# Antibody Fv swaps against a UPF0033 domain-containing protein

The target is a UPF0033 domain-containing protein from unclassified Candidatus Rokubacteria.

Target sequence: MDSPHQVLDCRDELCPGPVIKVAKTLKTLGLNQVLEVHATDPGVVPDMEALAKQTGQQILEVVQEPDRTRILIRRLR

Starting Fv, numbered sequentially along each chain: VH: DVQLKQSGPGLVQPSQSLSITCTVSGFSLSAYRLHWVRQSPGKGLEWLGVIAYNGPPPYNAAFISRLTISKDNSKSQVFFKMNSLQANDTGIYYCGRIYVFWFIDYWGQGTSVTVSS VL: DIQMTQTTSSLSASLGDRVTISCRASQDIFDGVNWYQQKPDGTVKLLIYYADTLHSGVPSRFSGSGSGTDYSLTISNLEQEDIATYFCQQGYSAPMTFGGGTKLEIK

All structures and effects described here are a structural model's predictions, plausible but not verified by measurement.

## Heavy W102F

Predicted affinity for the target is maintained after heavy W102F. In CDR-H3, phenylalanine lies against target Pro16 just as tryptophan does, so the smaller ring seems sufficient there. Elsewhere, heavy Val100 meets target Gln54 and light Asp52 forms a salt bridge with target Lys27, without net benefit. The parent sequence, meaning the best design so far, keeps tryptophan.

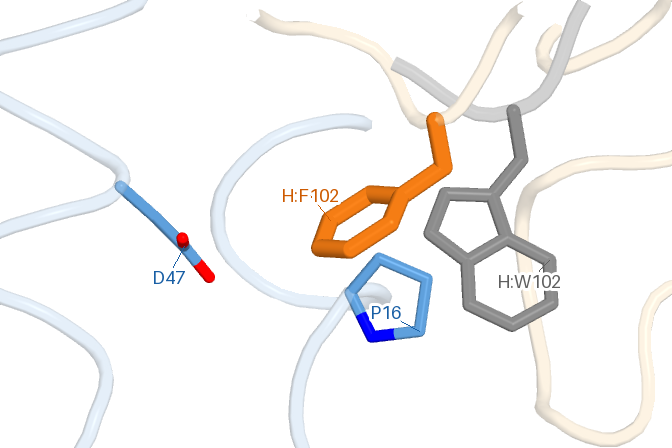
Heavy W102F, with the old side chain in gray, the new one in orange, and target Pro16 and Asp47 in blue. These views use one predicted model apiece and draw its polar contacts as dashes; only those that persist from model to model count as bonds in the text.

## Light F30V

The modelled grip of the light F30V design on the target loosens. In CDR-L1, Phe30 rests against target Lys21, whereas with valine the model finds no reliable binding arrangement. A short, branched side chain probably cannot cover the lysine's hydrocarbon stem as a ring does. The swap is dropped.

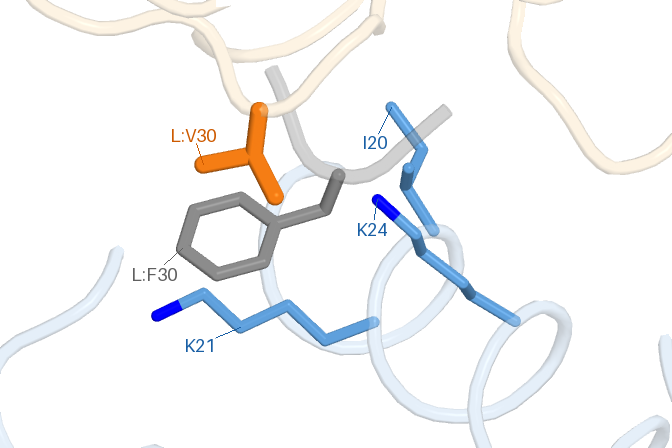
Light F30V beside target Ile20, Lys21 and Lys24.

## Light G91A

For light G91A, computed binding shows a gain over the parent sequence. Glycine and alanine at this CDR-L3 position both only graze target Pro16 and Ile20, so direct contacts do not explain the result. Elsewhere, heavy Arg33 gains a salt bridge with target Asp47, and heavy Val100 reaches target Gln54. The added methyl may restrict the loop and subtly reseat the Fv. The swap is carried forward.

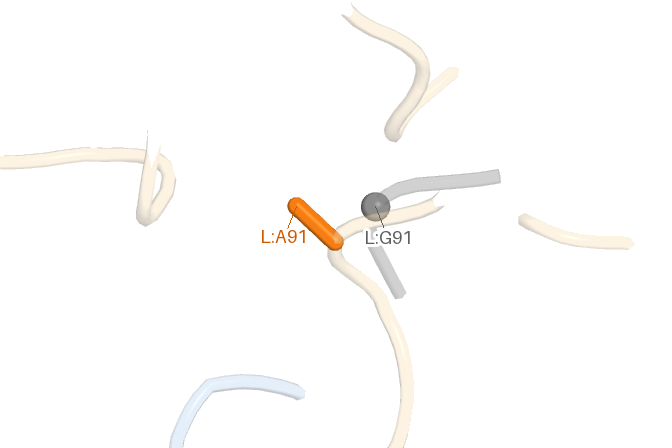
Light G91A, with no target residue near enough to be drawn.

## Light Y92L

Given light Y92L, the Fv is predicted to bind the target no differently. In CDR-L3, Tyr92 lies across target Gly17, Ile20 and Lys21 and hydrogen-bonds to that lysine, while its backbone bonds to the backbone of Gly17. Leucine retains the backbone bond and the packing with Ile20 and Lys21, and heavy Phe101 picks up target Val19. The hydrogen bond to the lysine thus appears dispensable. The parent sequence keeps tyrosine.

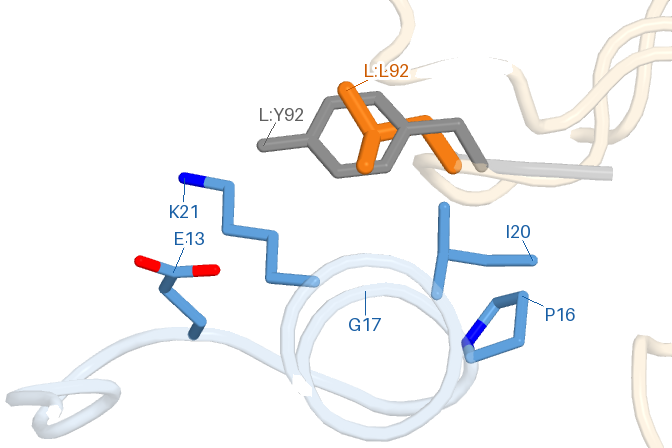
Light Y92L among target Glu13, Pro16, Gly17, Ile20 and Lys21.

## Light Y50E

According to the model, light Y50E sharply decreases binding. Tyr50 in CDR-L2 stretches along a target helix, covering Ile20, Ala23, Lys24 and Lys27 and hydrogen-bonding to the backbone of Ile20 and Lys24. The glutamate design cannot be placed with confidence. A negative charge might seem suited to those lysines, but it apparently cannot replace the ring's broad surface. Tyrosine stays.

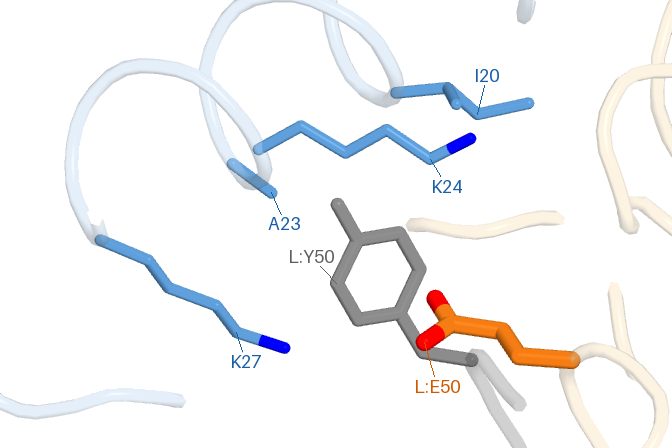
Light Y50E with target Ile20, Ala23, Lys24 and Lys27.

## Light D31T

Relative to the parent sequence, predicted affinity decreases after light D31T. Asp31 in CDR-L1 leans on target Lys24 and forms a salt bridge with it. Neutral threonine makes no lasting contact, and heavy Phe101 also loses touch with target Ile20. The missing charge pair is the likeliest cause, and aspartate is retained.

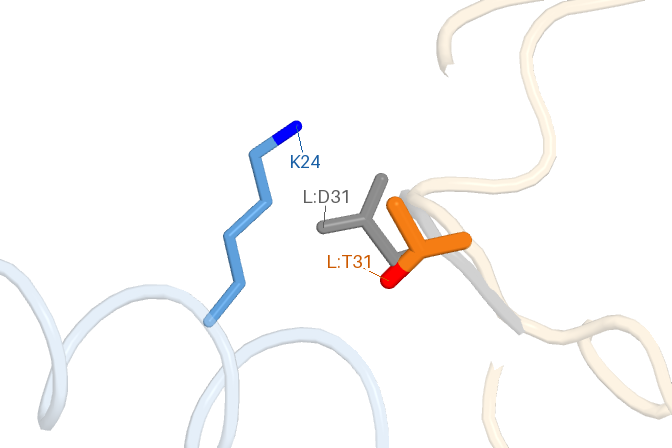
Light D31T next to target Lys24.

## Light Y92I

The grip of the light Y92I design is expected to loosen. Isoleucine preserves tyrosine's backbone bond to target Gly17 and its packing with Gly17, Ile20 and Lys21. It loses the hydrogen bond to Lys21, but so does the tolerated leucine, so contacts alone do not account for the drop. Branching right next to the backbone may fit this loop poorly. The swap is not kept.

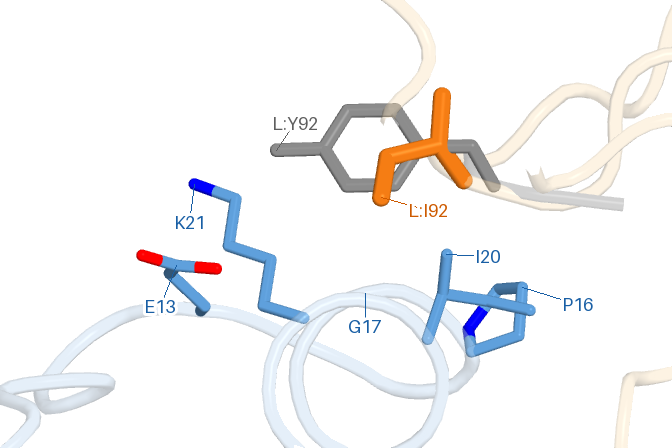
Light Y92I with target Glu13, Pro16, Gly17, Ile20 and Lys21.

## Heavy V100Y

For heavy V100Y, computed binding shows a large loss against the parent sequence. Val100 in CDR-H3 nestles against the target's helical residues Ala50, Leu51 and Gln54. With tyrosine, the model settles on no convincing complex, plausibly because the ring overfills a space suited to a compact nonpolar group. Valine remains.

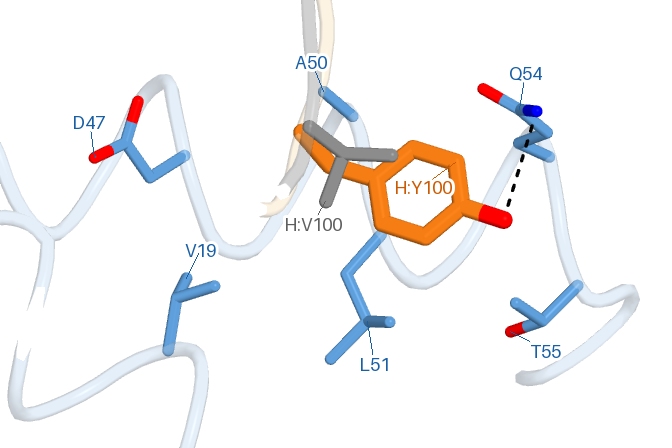
Heavy V100Y among target Val19, Asp47, Ala50, Leu51, Gln54 and Thr55.

## Light A94Y

With light A94Y, the Fv is predicted to bind the target better. Ala94 in CDR-L3 hardly reaches target Pro16, while tyrosine packs against it. Aromatic faces pair well with proline rings, which may explain the gain. Heavy Trp102 also adds contacts with target Val19 and Asp47, although heavy Tyr53 loses its packing with target Pro46, as does heavy Phe101 with target Ile20. This design becomes the parent sequence.

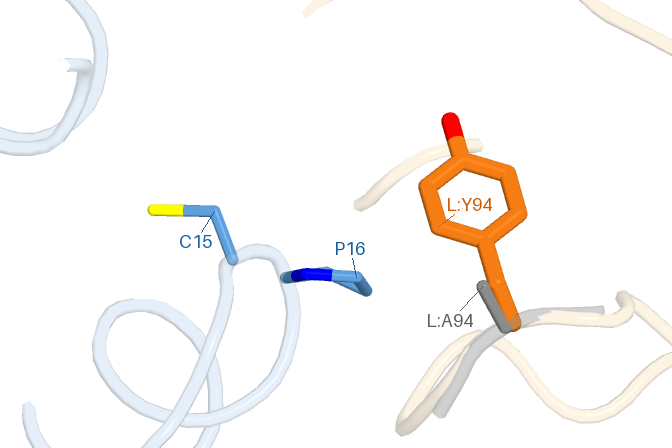
Light A94Y beside target Cys15 and Pro16.

## Light Y92H

In the model, light Y92H decreases binding. In the current parent sequence, light Tyr92 hydrogen-bonds to target Glu13 and Lys21 and covers target Gly17, Ile20 and Lys21. Histidine holds only the backbone bond to Gly17. Its smaller, more polar ring seems unable to supply the nonpolar contact that tyrosine and leucine offer. The swap is set aside.

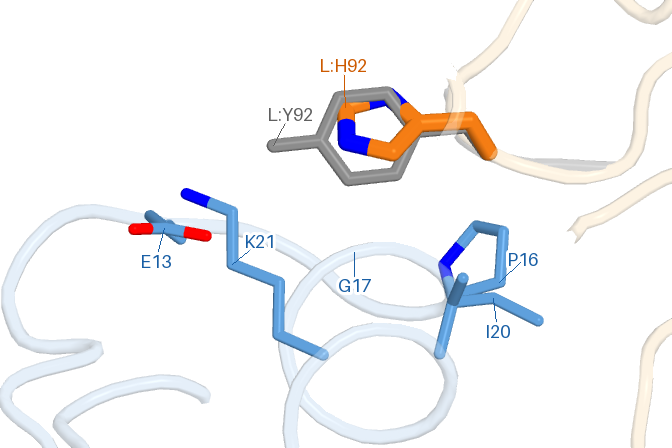
Light Y92H near target Glu13, Pro16, Gly17, Ile20 and Lys21.

## Light S93Y

Predicted affinity falls far below that of the parent sequence after light S93Y. Ser93 in CDR-L3 only brushes target Pro16, yet with tyrosine the Fv's position on the target becomes uncertain. A bulky ring between light Tyr92 and Tyr94 may crowd or distort the loop that presents them. Serine stays.

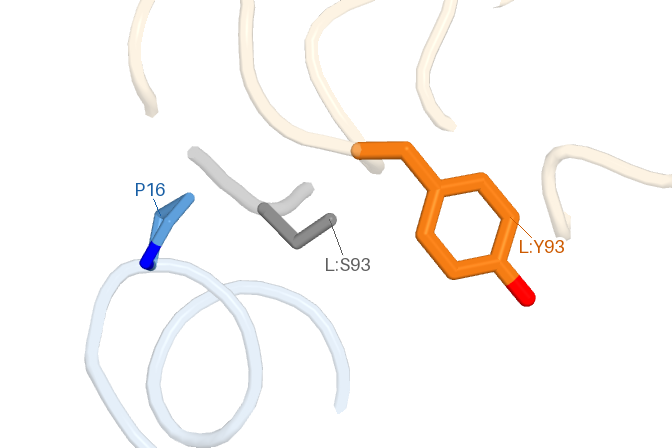
Light S93Y beside target Pro16.

## Heavy Y99G

The modelled grip of the heavy Y99G design tightens. Tyr99 in CDR-H3 touches target Ala50, while glycine has no persistent target contact. Elsewhere, light Tyr50 gains packing with target Lys24. These changes offer little explanation, though removing the ring may relieve crowding or let the loop adopt a more favorable shape. The swap joins the parent sequence.

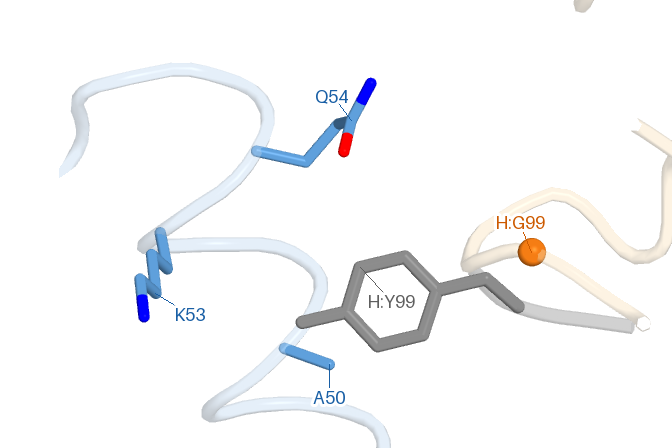
Heavy Y99G near target Ala50, Lys53 and Gln54.

## Light F30Y

For light F30Y, computed binding is on a par with the parent sequence. Both rings rest against target Lys21 and Lys24, and the added hydroxyl finds no new partner. Together with the valine result, this suggests that the ring is what counts. Phenylalanine is kept.

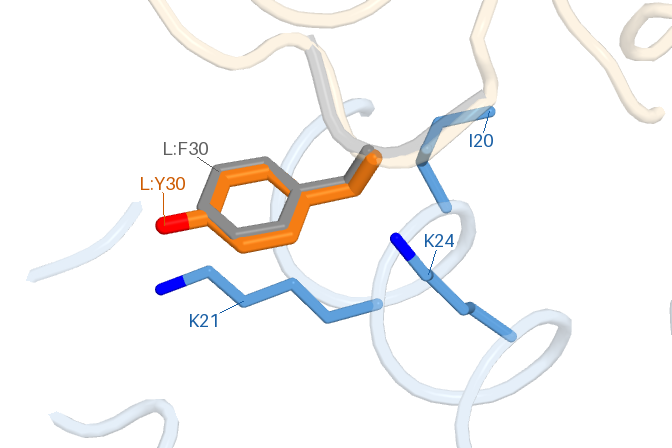
Light F30Y with target Ile20, Lys21 and Lys24.

## Light Y92T

Given light Y92T, the Fv is expected to bind the target worse. Threonine keeps the backbone bond to target Gly17 but gives up tyrosine's hydrogen bond to target Glu13 and its packing with Gly17, Ile20 and Lys21. It is probably too short and polar for this patch, and it shares isoleucine's early branching. The swap is dropped.

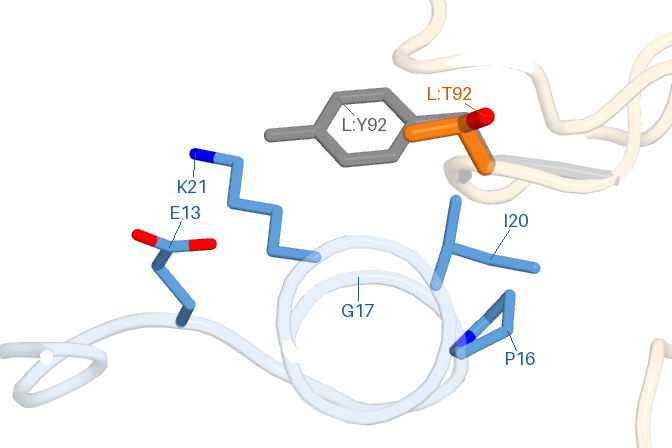
Light Y92T among target Glu13, Pro16, Gly17, Ile20 and Lys21.

## Heavy Y53R

According to the model, heavy Y53R leaves binding essentially unaffected. Tyr53 in CDR-H2 scarcely meets target Asp47, and arginine only skims target Pro46 and Asp47. No salt bridge forms despite the opposite charges, perhaps because the position lies at the edge of the interface. Tyrosine remains.

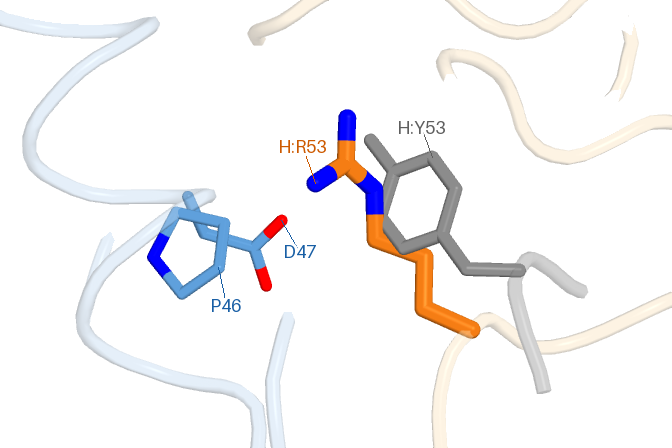
Heavy Y53R beside target Pro46 and Asp47.

## Light G91A, light A94Y and heavy Y99G together

The best design overall carries these three swaps. It is predicted to bind far better than the starting Fv, and its interface is modelled with confidence.

Final Fv: VH: DVQLKQSGPGLVQPSQSLSITCTVSGFSLSAYRLHWVRQSPGKGLEWLGVIAYNGPPPYNAAFISRLTISKDNSKSQVFFKMNSLQANDTGIYYCGRIGVFWFIDYWGQGTSVTVSS VL: DIQMTQTTSSLSASLGDRVTISCRASQDIFDGVNWYQQKPDGTVKLLIYYADTLHSGVPSRFSGSGSGTDYSLTISNLEQEDIATYFCQQAYSYPMTFGGGTKLEIK

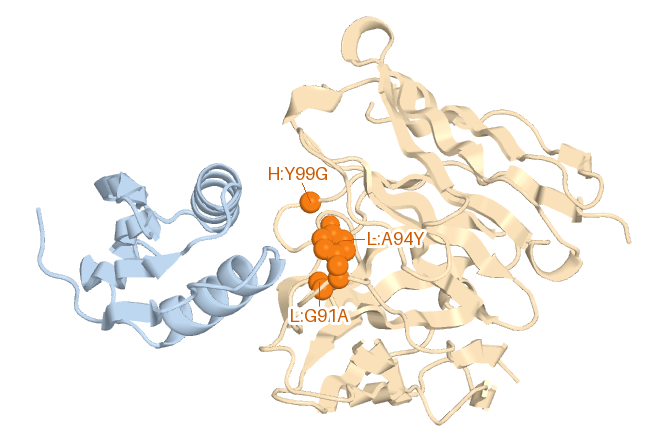
The whole final complex, with the target in pale blue, the Fv in pale orange and the changed side chains as orange spheres.

The predictions favor aromatic cover along the target helix spanning Pro16 to Lys27: light Tyr50 across its face, phenylalanine or tyrosine at light 30 against the lysines, and light Tyr94 and a ring at heavy 102 against Pro16. Light 92 suits tyrosine or leucine, and light Asp31 supplies a negative charge for target Lys24. On the target's other helix, the model favors compact heavy Val100 against Ala50, Leu51 and Gln54. Heavy Phe101 spans both helices, while heavy Arg33 and light Asp52 pair with target Asp47 and Lys27, respectively, though no swap tests those three.

Positions with little direct contact do best in the model with small residues: alanine at light 91, serine at light 93 and glycine at heavy 99. The predictions argue most strongly against a bulky ring at heavy 100 or light 93 and against glutamate at light 50. They also disfavor losing the ring at light 30 or the charge at light 31, and placing isoleucine, threonine or histidine at light 92.